User: How does a nanobody grip a mostly helical surface where exposed nonpolar side chains need covering and nearby polar groups need hydrogen-bond partners? The target is a DUF1858 domain-containing protein from a Clostridiaceae bacterium.

Target: MSSDCVKSDRLITGDMLIMDVIRRDTGCAPIFFANGLQCLGCAMAHHETLERACTVHGLNIEKLLDQLNEYFAVTAAPIDDCAGCAGCDPDNN

Starting nanobody: QVQLQESGGGLVQAGGSLRLSCAASGRTSSLAAMGWFRQAPGKEREFVTAILIKKGITNYADSVKGRFTISRDNAKNTAYLQMNSLKPEDTAVYYCAGQDVGPGGSGGISAYWGQGTQVTVSS

Modelled complex:
């Protein structure tokens, strides 16, 4: 129907620490770089949240969150049932 | 190690175009993104654009959106920056940068930087 299922349970939000997002899956690190974060290690050492880092570095938080959540939705969305995402999988049969 | 080498900088009049190249060499198999940052005299380095190598997803700083285009030749491990409608405020040293995610490295996320190429836009 709509994207309500994904948005009602977004895996990655702006108030999360960058360190926690990276520890979940280091494969997402290039997304930070591609959004303009040139020193990911510095941001993690300073305990920056996603939104704080975007504010400090002039980055687009909405684009960053969209790309991160797209990345993690593939890894976090089981295909065998929709129990955790009731009525939100219209393309499964 | 990954080495990055920029080329294509120079002097151009406002409204003109330049194309920068960045060739990556060395252990490029773990390179996951390439991009461009720039630094004007007396200012901090700022993001210009980047491309995610696997999916080709691109991002641009608002100040260059619609004027600059990043692309990549995967076979050559080379990223390109087409800069159109250049303005004097685009004057800076442009640095190619790469982001790697090494296999098995939980803290081994490394960024690589080229030496920079000067772009000067005269009014």

Expert: The structures here are modelled, so every effect on binding is a prediction, not a measurement. Numbering runs sequentially along each chain, without an antibody scheme. Initially, the binder's CDR loops and framework cover target P30, F33, A34 and Q38. Each candidate is compared with the template, the best design so far.

User: Does G105H in CDR3 give the binder better affinity?

Expert: No, predicted affinity is about equal, so the template stays. Glycine only grazes target T26, while histidine makes a backbone hydrogen bond with it, apparently to little effect.

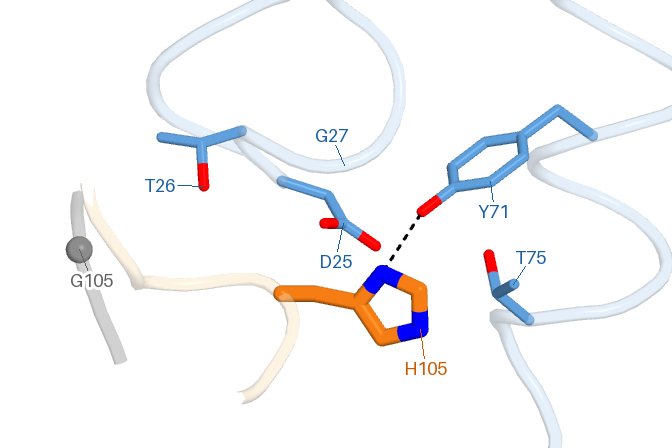
G105H near target D25 and T26, with the old residue gray, the new orange and the target blue. The close-ups each come from a single predicted structure, whose polar contacts are dashed; the text goes by what most predictions agree on, which may be fewer bonds.

User: What would you expect from G105R?

Expert: Expect much stronger binding; this becomes the template. Arginine packs against target D25 and makes two hydrogen bonds with target T26, one backbone to backbone. Binder G107 and I109 also engage that threonine, suggesting that the whole loop seats better.

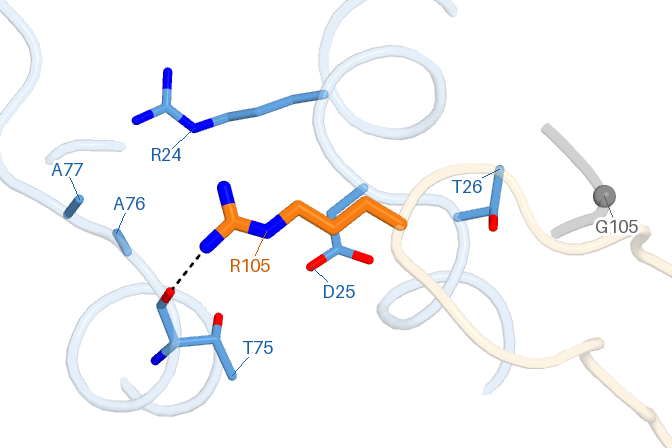
G105R near target R24, D25 and T26.

User: Tell me if I109Q compromises binding.

Expert: Yes, predicted binding suffers badly. This CDR3 isoleucine rests on target T26 and A29, whereas polar glutamine finds no lasting contact. Binder R105 also loses its backbone pairing, so the isoleucine may brace the loop.

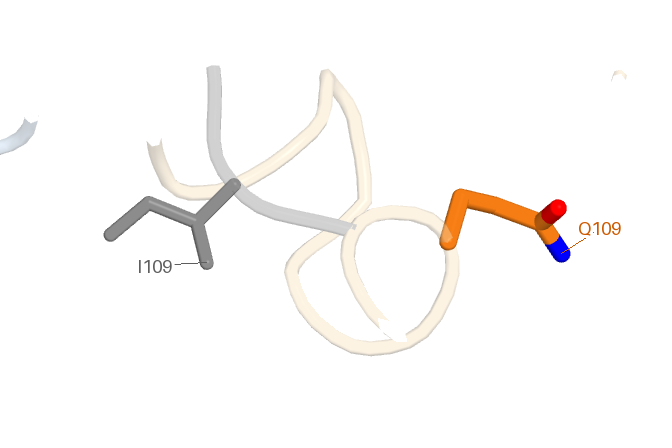
I109Q on the binder.

User: Is N59L with R105Y and G107K an improvement or a regression?

Expert: A large predicted regression. In CDR2, leucine cannot make asparagine's hydrogen bonds to target A34 and Q67. Tyrosine lies against target I22, R23 and T26, lysine has no stable partner, and both positions lose their hydrogen bonds. The pose shifts, and no single edit can take the blame.

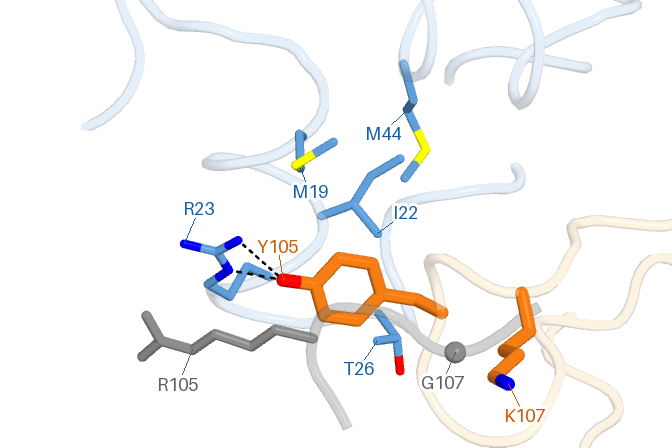
R105Y and G107K near target I22, R23 and T26.

User: If we introduce R105Y alone, should the binder improve?

Expert: No, expect a steep decline. Tyrosine touches target R23 in place of D25 and T26, and binder G107 loses its hydrogen bond. The new packing seems a poor substitute for those bonds.

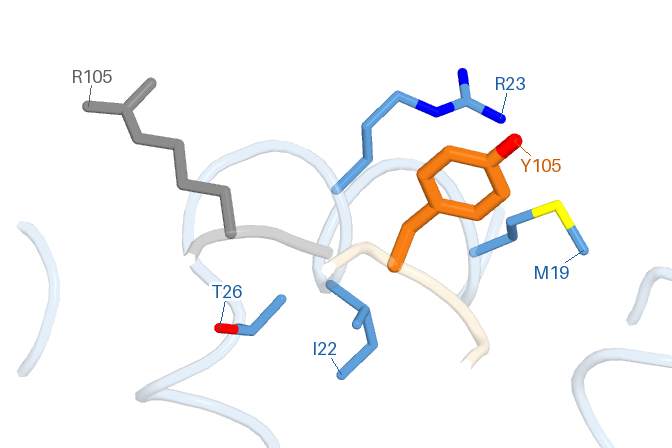
R105Y near target I22, R23 and T26.

User: Does G107Y give better affinity than the template?

Expert: No, predicted affinity is much poorer. This CDR3 tyrosine hydrogen-bonds to target R23 and meets target M44, but binder positions 105 and 107 both lose their bonds to target T26. Glycine's compactness or flexibility may be what lets the loop lie close.

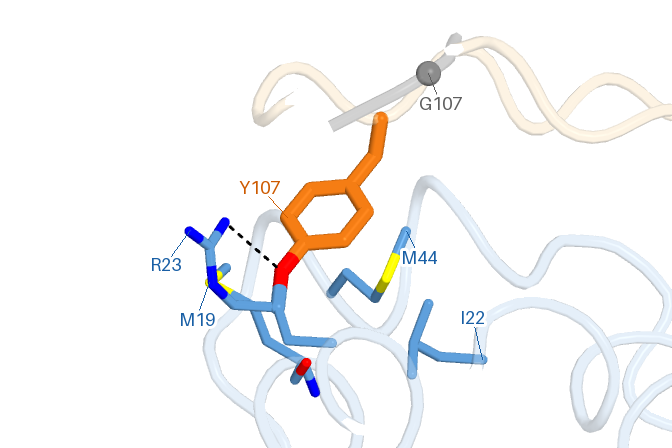
G107Y near target R23 and M44.

User: What would you expect from N59S?

Expert: Much weaker binding is expected. Serine keeps the hydrogen bond to target A34's backbone but loses the one to target Q67, probably because it is shorter. CDR3 also sheds two bonds to target T26, so the cost may not be purely local.

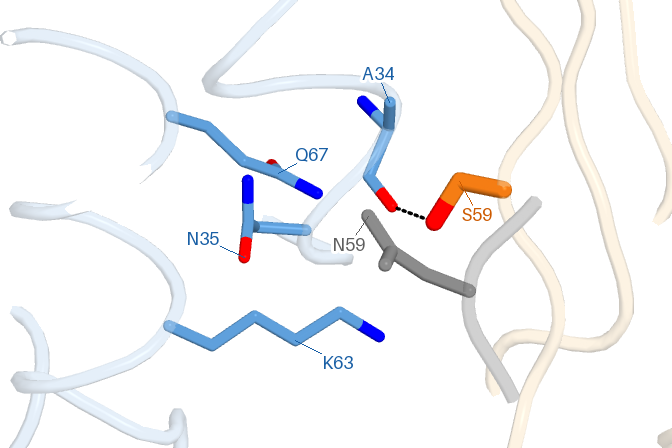
N59S near target A34 and Q67.

User: Tell me if G35M in CDR1 compromises binding.

Expert: Yes, severely, according to the prediction. Glycine sits just within reach of target F33, and methionine may crowd that space. The candidate has no reliable pose, so contacts cannot confirm this.

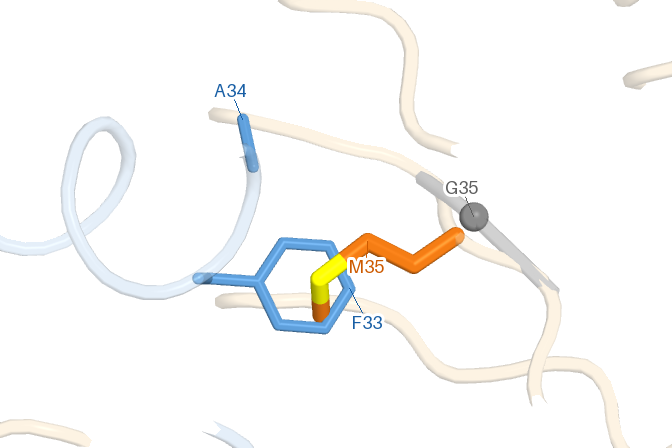
G35M overlaid on the template's pose, near target F33 and A34.

User: Is A32W an improvement or a regression?

Expert: A large regression in predicted binding. This CDR1 alanine nestles against target P30, where tryptophan may be too bulky. That is an inference, since the modelled placement becomes uncertain.

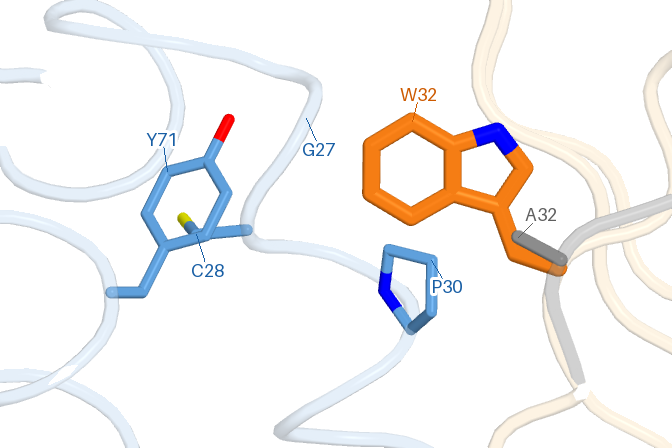
A32W overlaid on the template's pose, near target P30 and Y71.

User: If we introduce G35R, should we expect improvement?

Expert: No, expect a sharp decline, with no dependable pose. Both methionine and arginine fare poorly beside target F33, which suggests a problem of size more than charge.

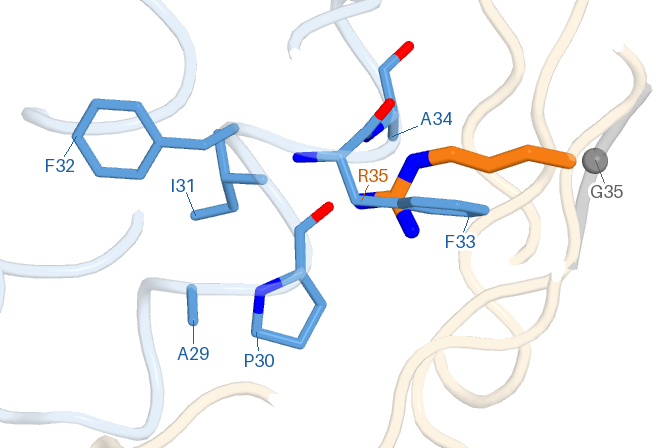
G35R overlaid on the template's pose, near target P30, F33 and A34.

User: Do L52S, R105M and S106V together give better affinity?

Expert: No, computed affinity is far poorer. In CDR2, serine gives up most of leucine's nonpolar contact with target P30, I31 and A34. Methionine loses the bonds to target T26, while valine gains packing with target I22 and M44. Either loss could matter, but the edits are not separated.

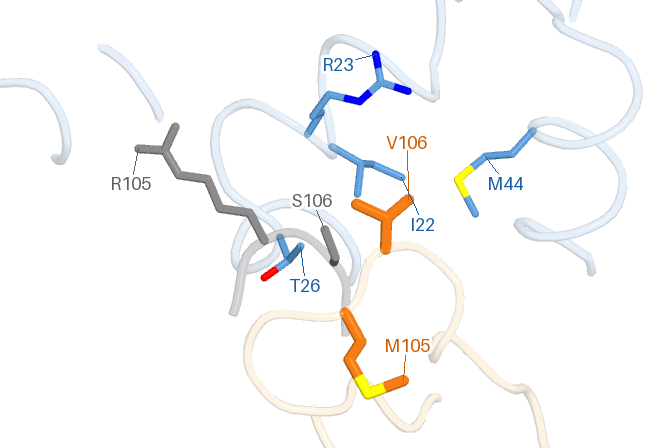
R105M and S106V near target I22, T26 and M44.

User: What would you expect if R105D were applied?

Expert: Expect much weaker binding. Aspartate holds none of arginine's contacts, and binder G107 lets go of target T26. Repulsion from target D25 may contribute, although uncharged tyrosine loses the same bonds.

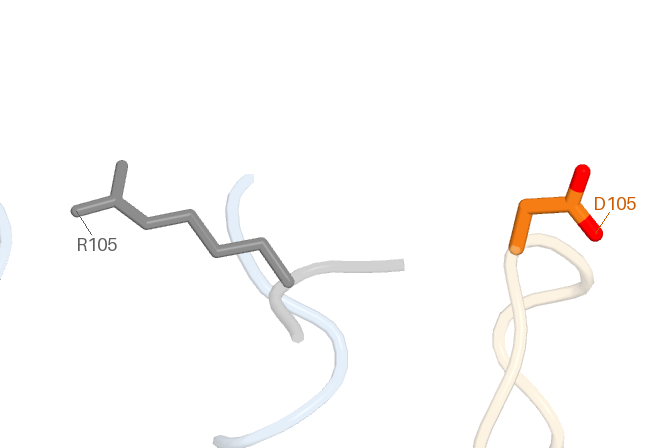
R105D on the binder.

User: Tell me if combining N59G, R105S and G107A compromises binding.

Expert: Yes, predicted binding is heavily compromised. All three positions make hydrogen bonds in the template, to target A34, Q67 or T26. Without a trustworthy pose, it is unclear which bonds survive or which edit matters most.

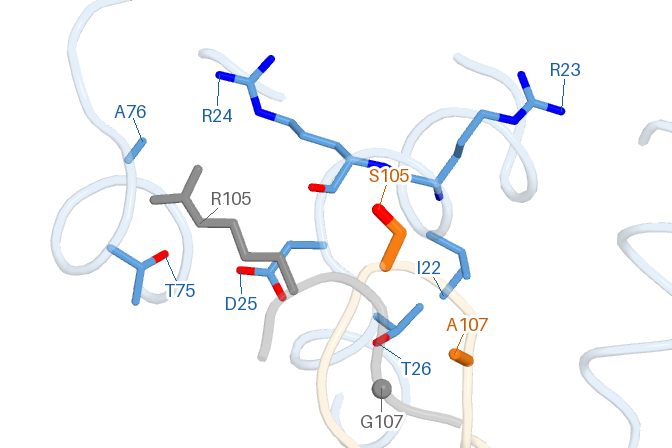
R105S and G107A overlaid on the template's pose, near target D25 and T26.

User: Is I109F an improvement or a regression?

Expert: A large predicted regression. Phenylalanine keeps contact with target T26 and A29 and adds target I22 and L40, but binder Q99, V101 and R105 each lose a contact. Taken with I109Q, this suggests the position needs isoleucine's shape as well as its nonpolar character.

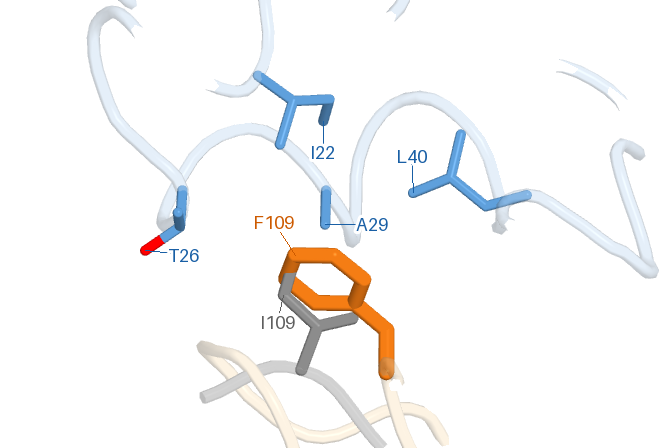
I109F near target I22, T26, A29 and L40.

User: Should we expect G104A to improve the binder?

Expert: No, expect a decline. This CDR3 glycine skims target D25 and T26. Alanine makes no consistent contact, and neighbouring R105 loses its packing and backbone pairing. The loop may need a bend that glycine adopts more easily.

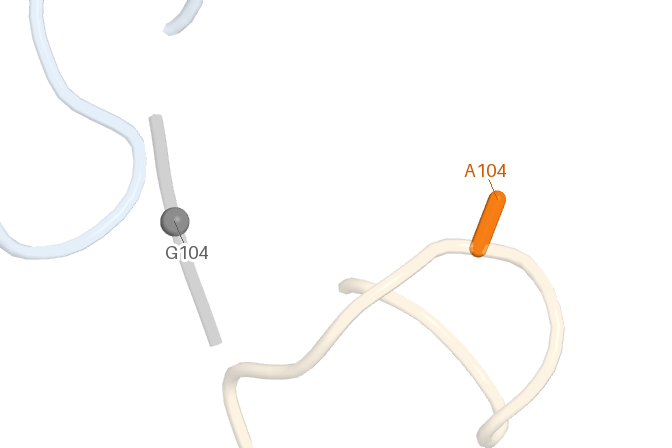
G104A on the binder.

User: Does A32D give better affinity?

Expert: Yes, predicted affinity is better, and A32D joins G105R in the template. Aspartate rests against target P30 just as alanine does, so the contacts do not explain the gain.

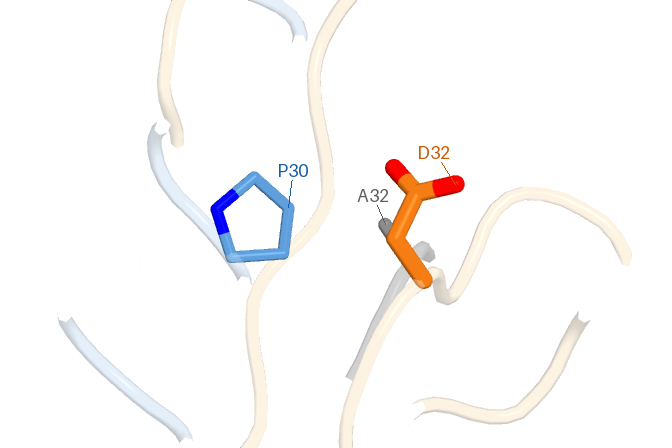
A32D beside target P30.

User: What would you expect from A97W?

Expert: Expect far weaker binding. Alanine, at the base of CDR3, lies against target F33. Tryptophan plausibly takes the room that ring needs, though no credible pose emerges to show it.

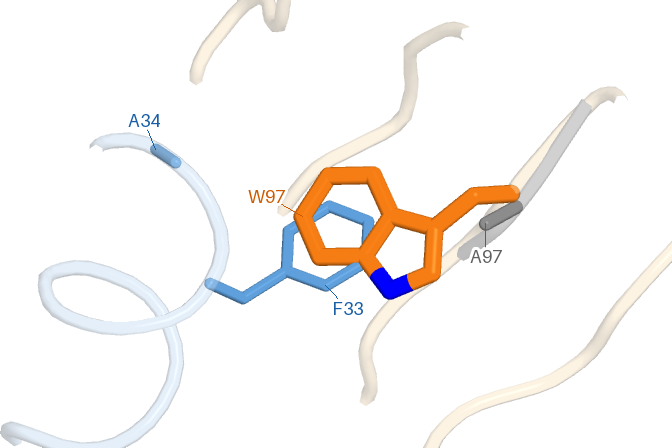
A97W overlaid on the template's pose, near target F33 and A34.

User: Tell me if R105T, S106R and A111T together compromise binding.

Expert: They don't; they strengthen predicted binding, and all three enter the template. Binder T105 keeps the packing with target D25 and both bonds to target T26, so those contacts do not require arginine. Binder R106 only brushes target T26, as serine does, and T111 gains a light touch on target F33, while binder W113 leaves target Q38. These small changes do not clearly explain the gain, and no edit earns the credit alone.

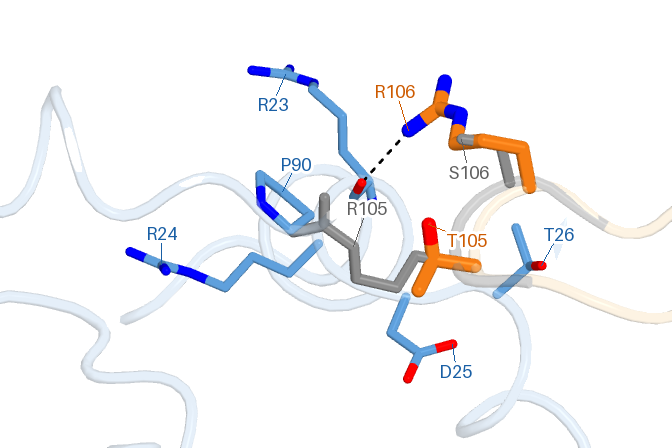
R105T and S106R near target R23, D25 and T26.

User: Is L52I an improvement or a regression?

Expert: A large predicted regression. Isoleucine covers target P30, I31 and A34 as leucine does, yet binder T105 loses its hold on target D25 and T26. Branching nearer the backbone may alter how the binder sits, but the local contacts show no cause.

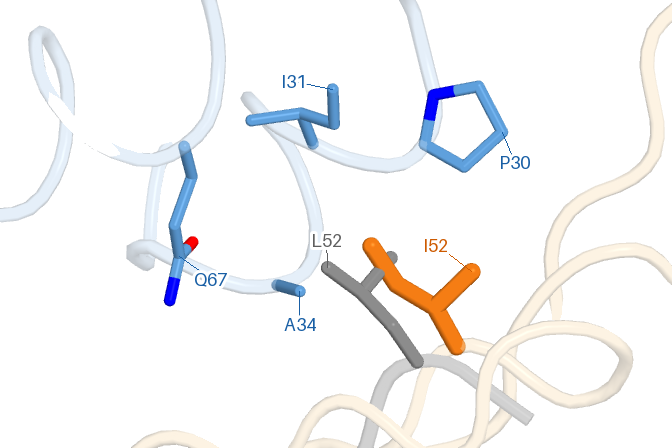
L52I near target P30, I31 and A34.

User: Which design is best overall, and what does this target want?

Expert: The best carries A32D, G105T (by way of arginine), S106R and A111T. It has a confidently modelled interface and is predicted to bind far better than the start.

Final sequence: QVQLQESGGGLVQAGGSLRLSCAASGRTSSLDAMGWFRQAPGKEREFVTAILIKKGITNYADSVKGRFTISRDNAKNTAYLQMNSLKPEDTAVYYCAGQDVGPGTRGGISTYWGQGTQVTVSS

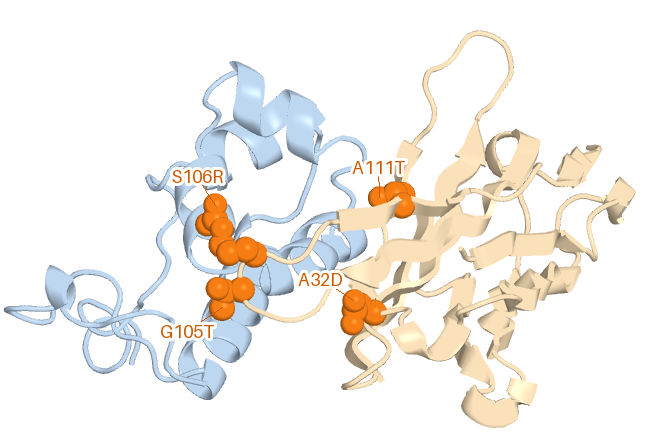
The final complex, with the target pale blue, the binder pale orange and side chains that differ from the start as orange spheres.

The predictions favor a CDR3 that lies against target D25 and pairs with the backbone of target T26. Arginine at binder position 105 supports this, as does threonine alongside R106 and T111, with glycines at 104 and 107 and isoleucine at 109.

Along target P30 to A34, they favor leucine at binder position 52, aspartate at 32 and small residues at 35 and 97, with asparagine at 59 bridging target A34 and Q67. Framework F37, F47 and R45 cover the stretch from target F33 to Q38, and binder K55 forms a salt bridge with target E70, though no edit probes these.

They argue against bulk facing target P30 and F33, shortening binder N59, and trading the hydrogen bonds at target T26 for packing farther out. Even a conservative swap deserves a check across the whole interface.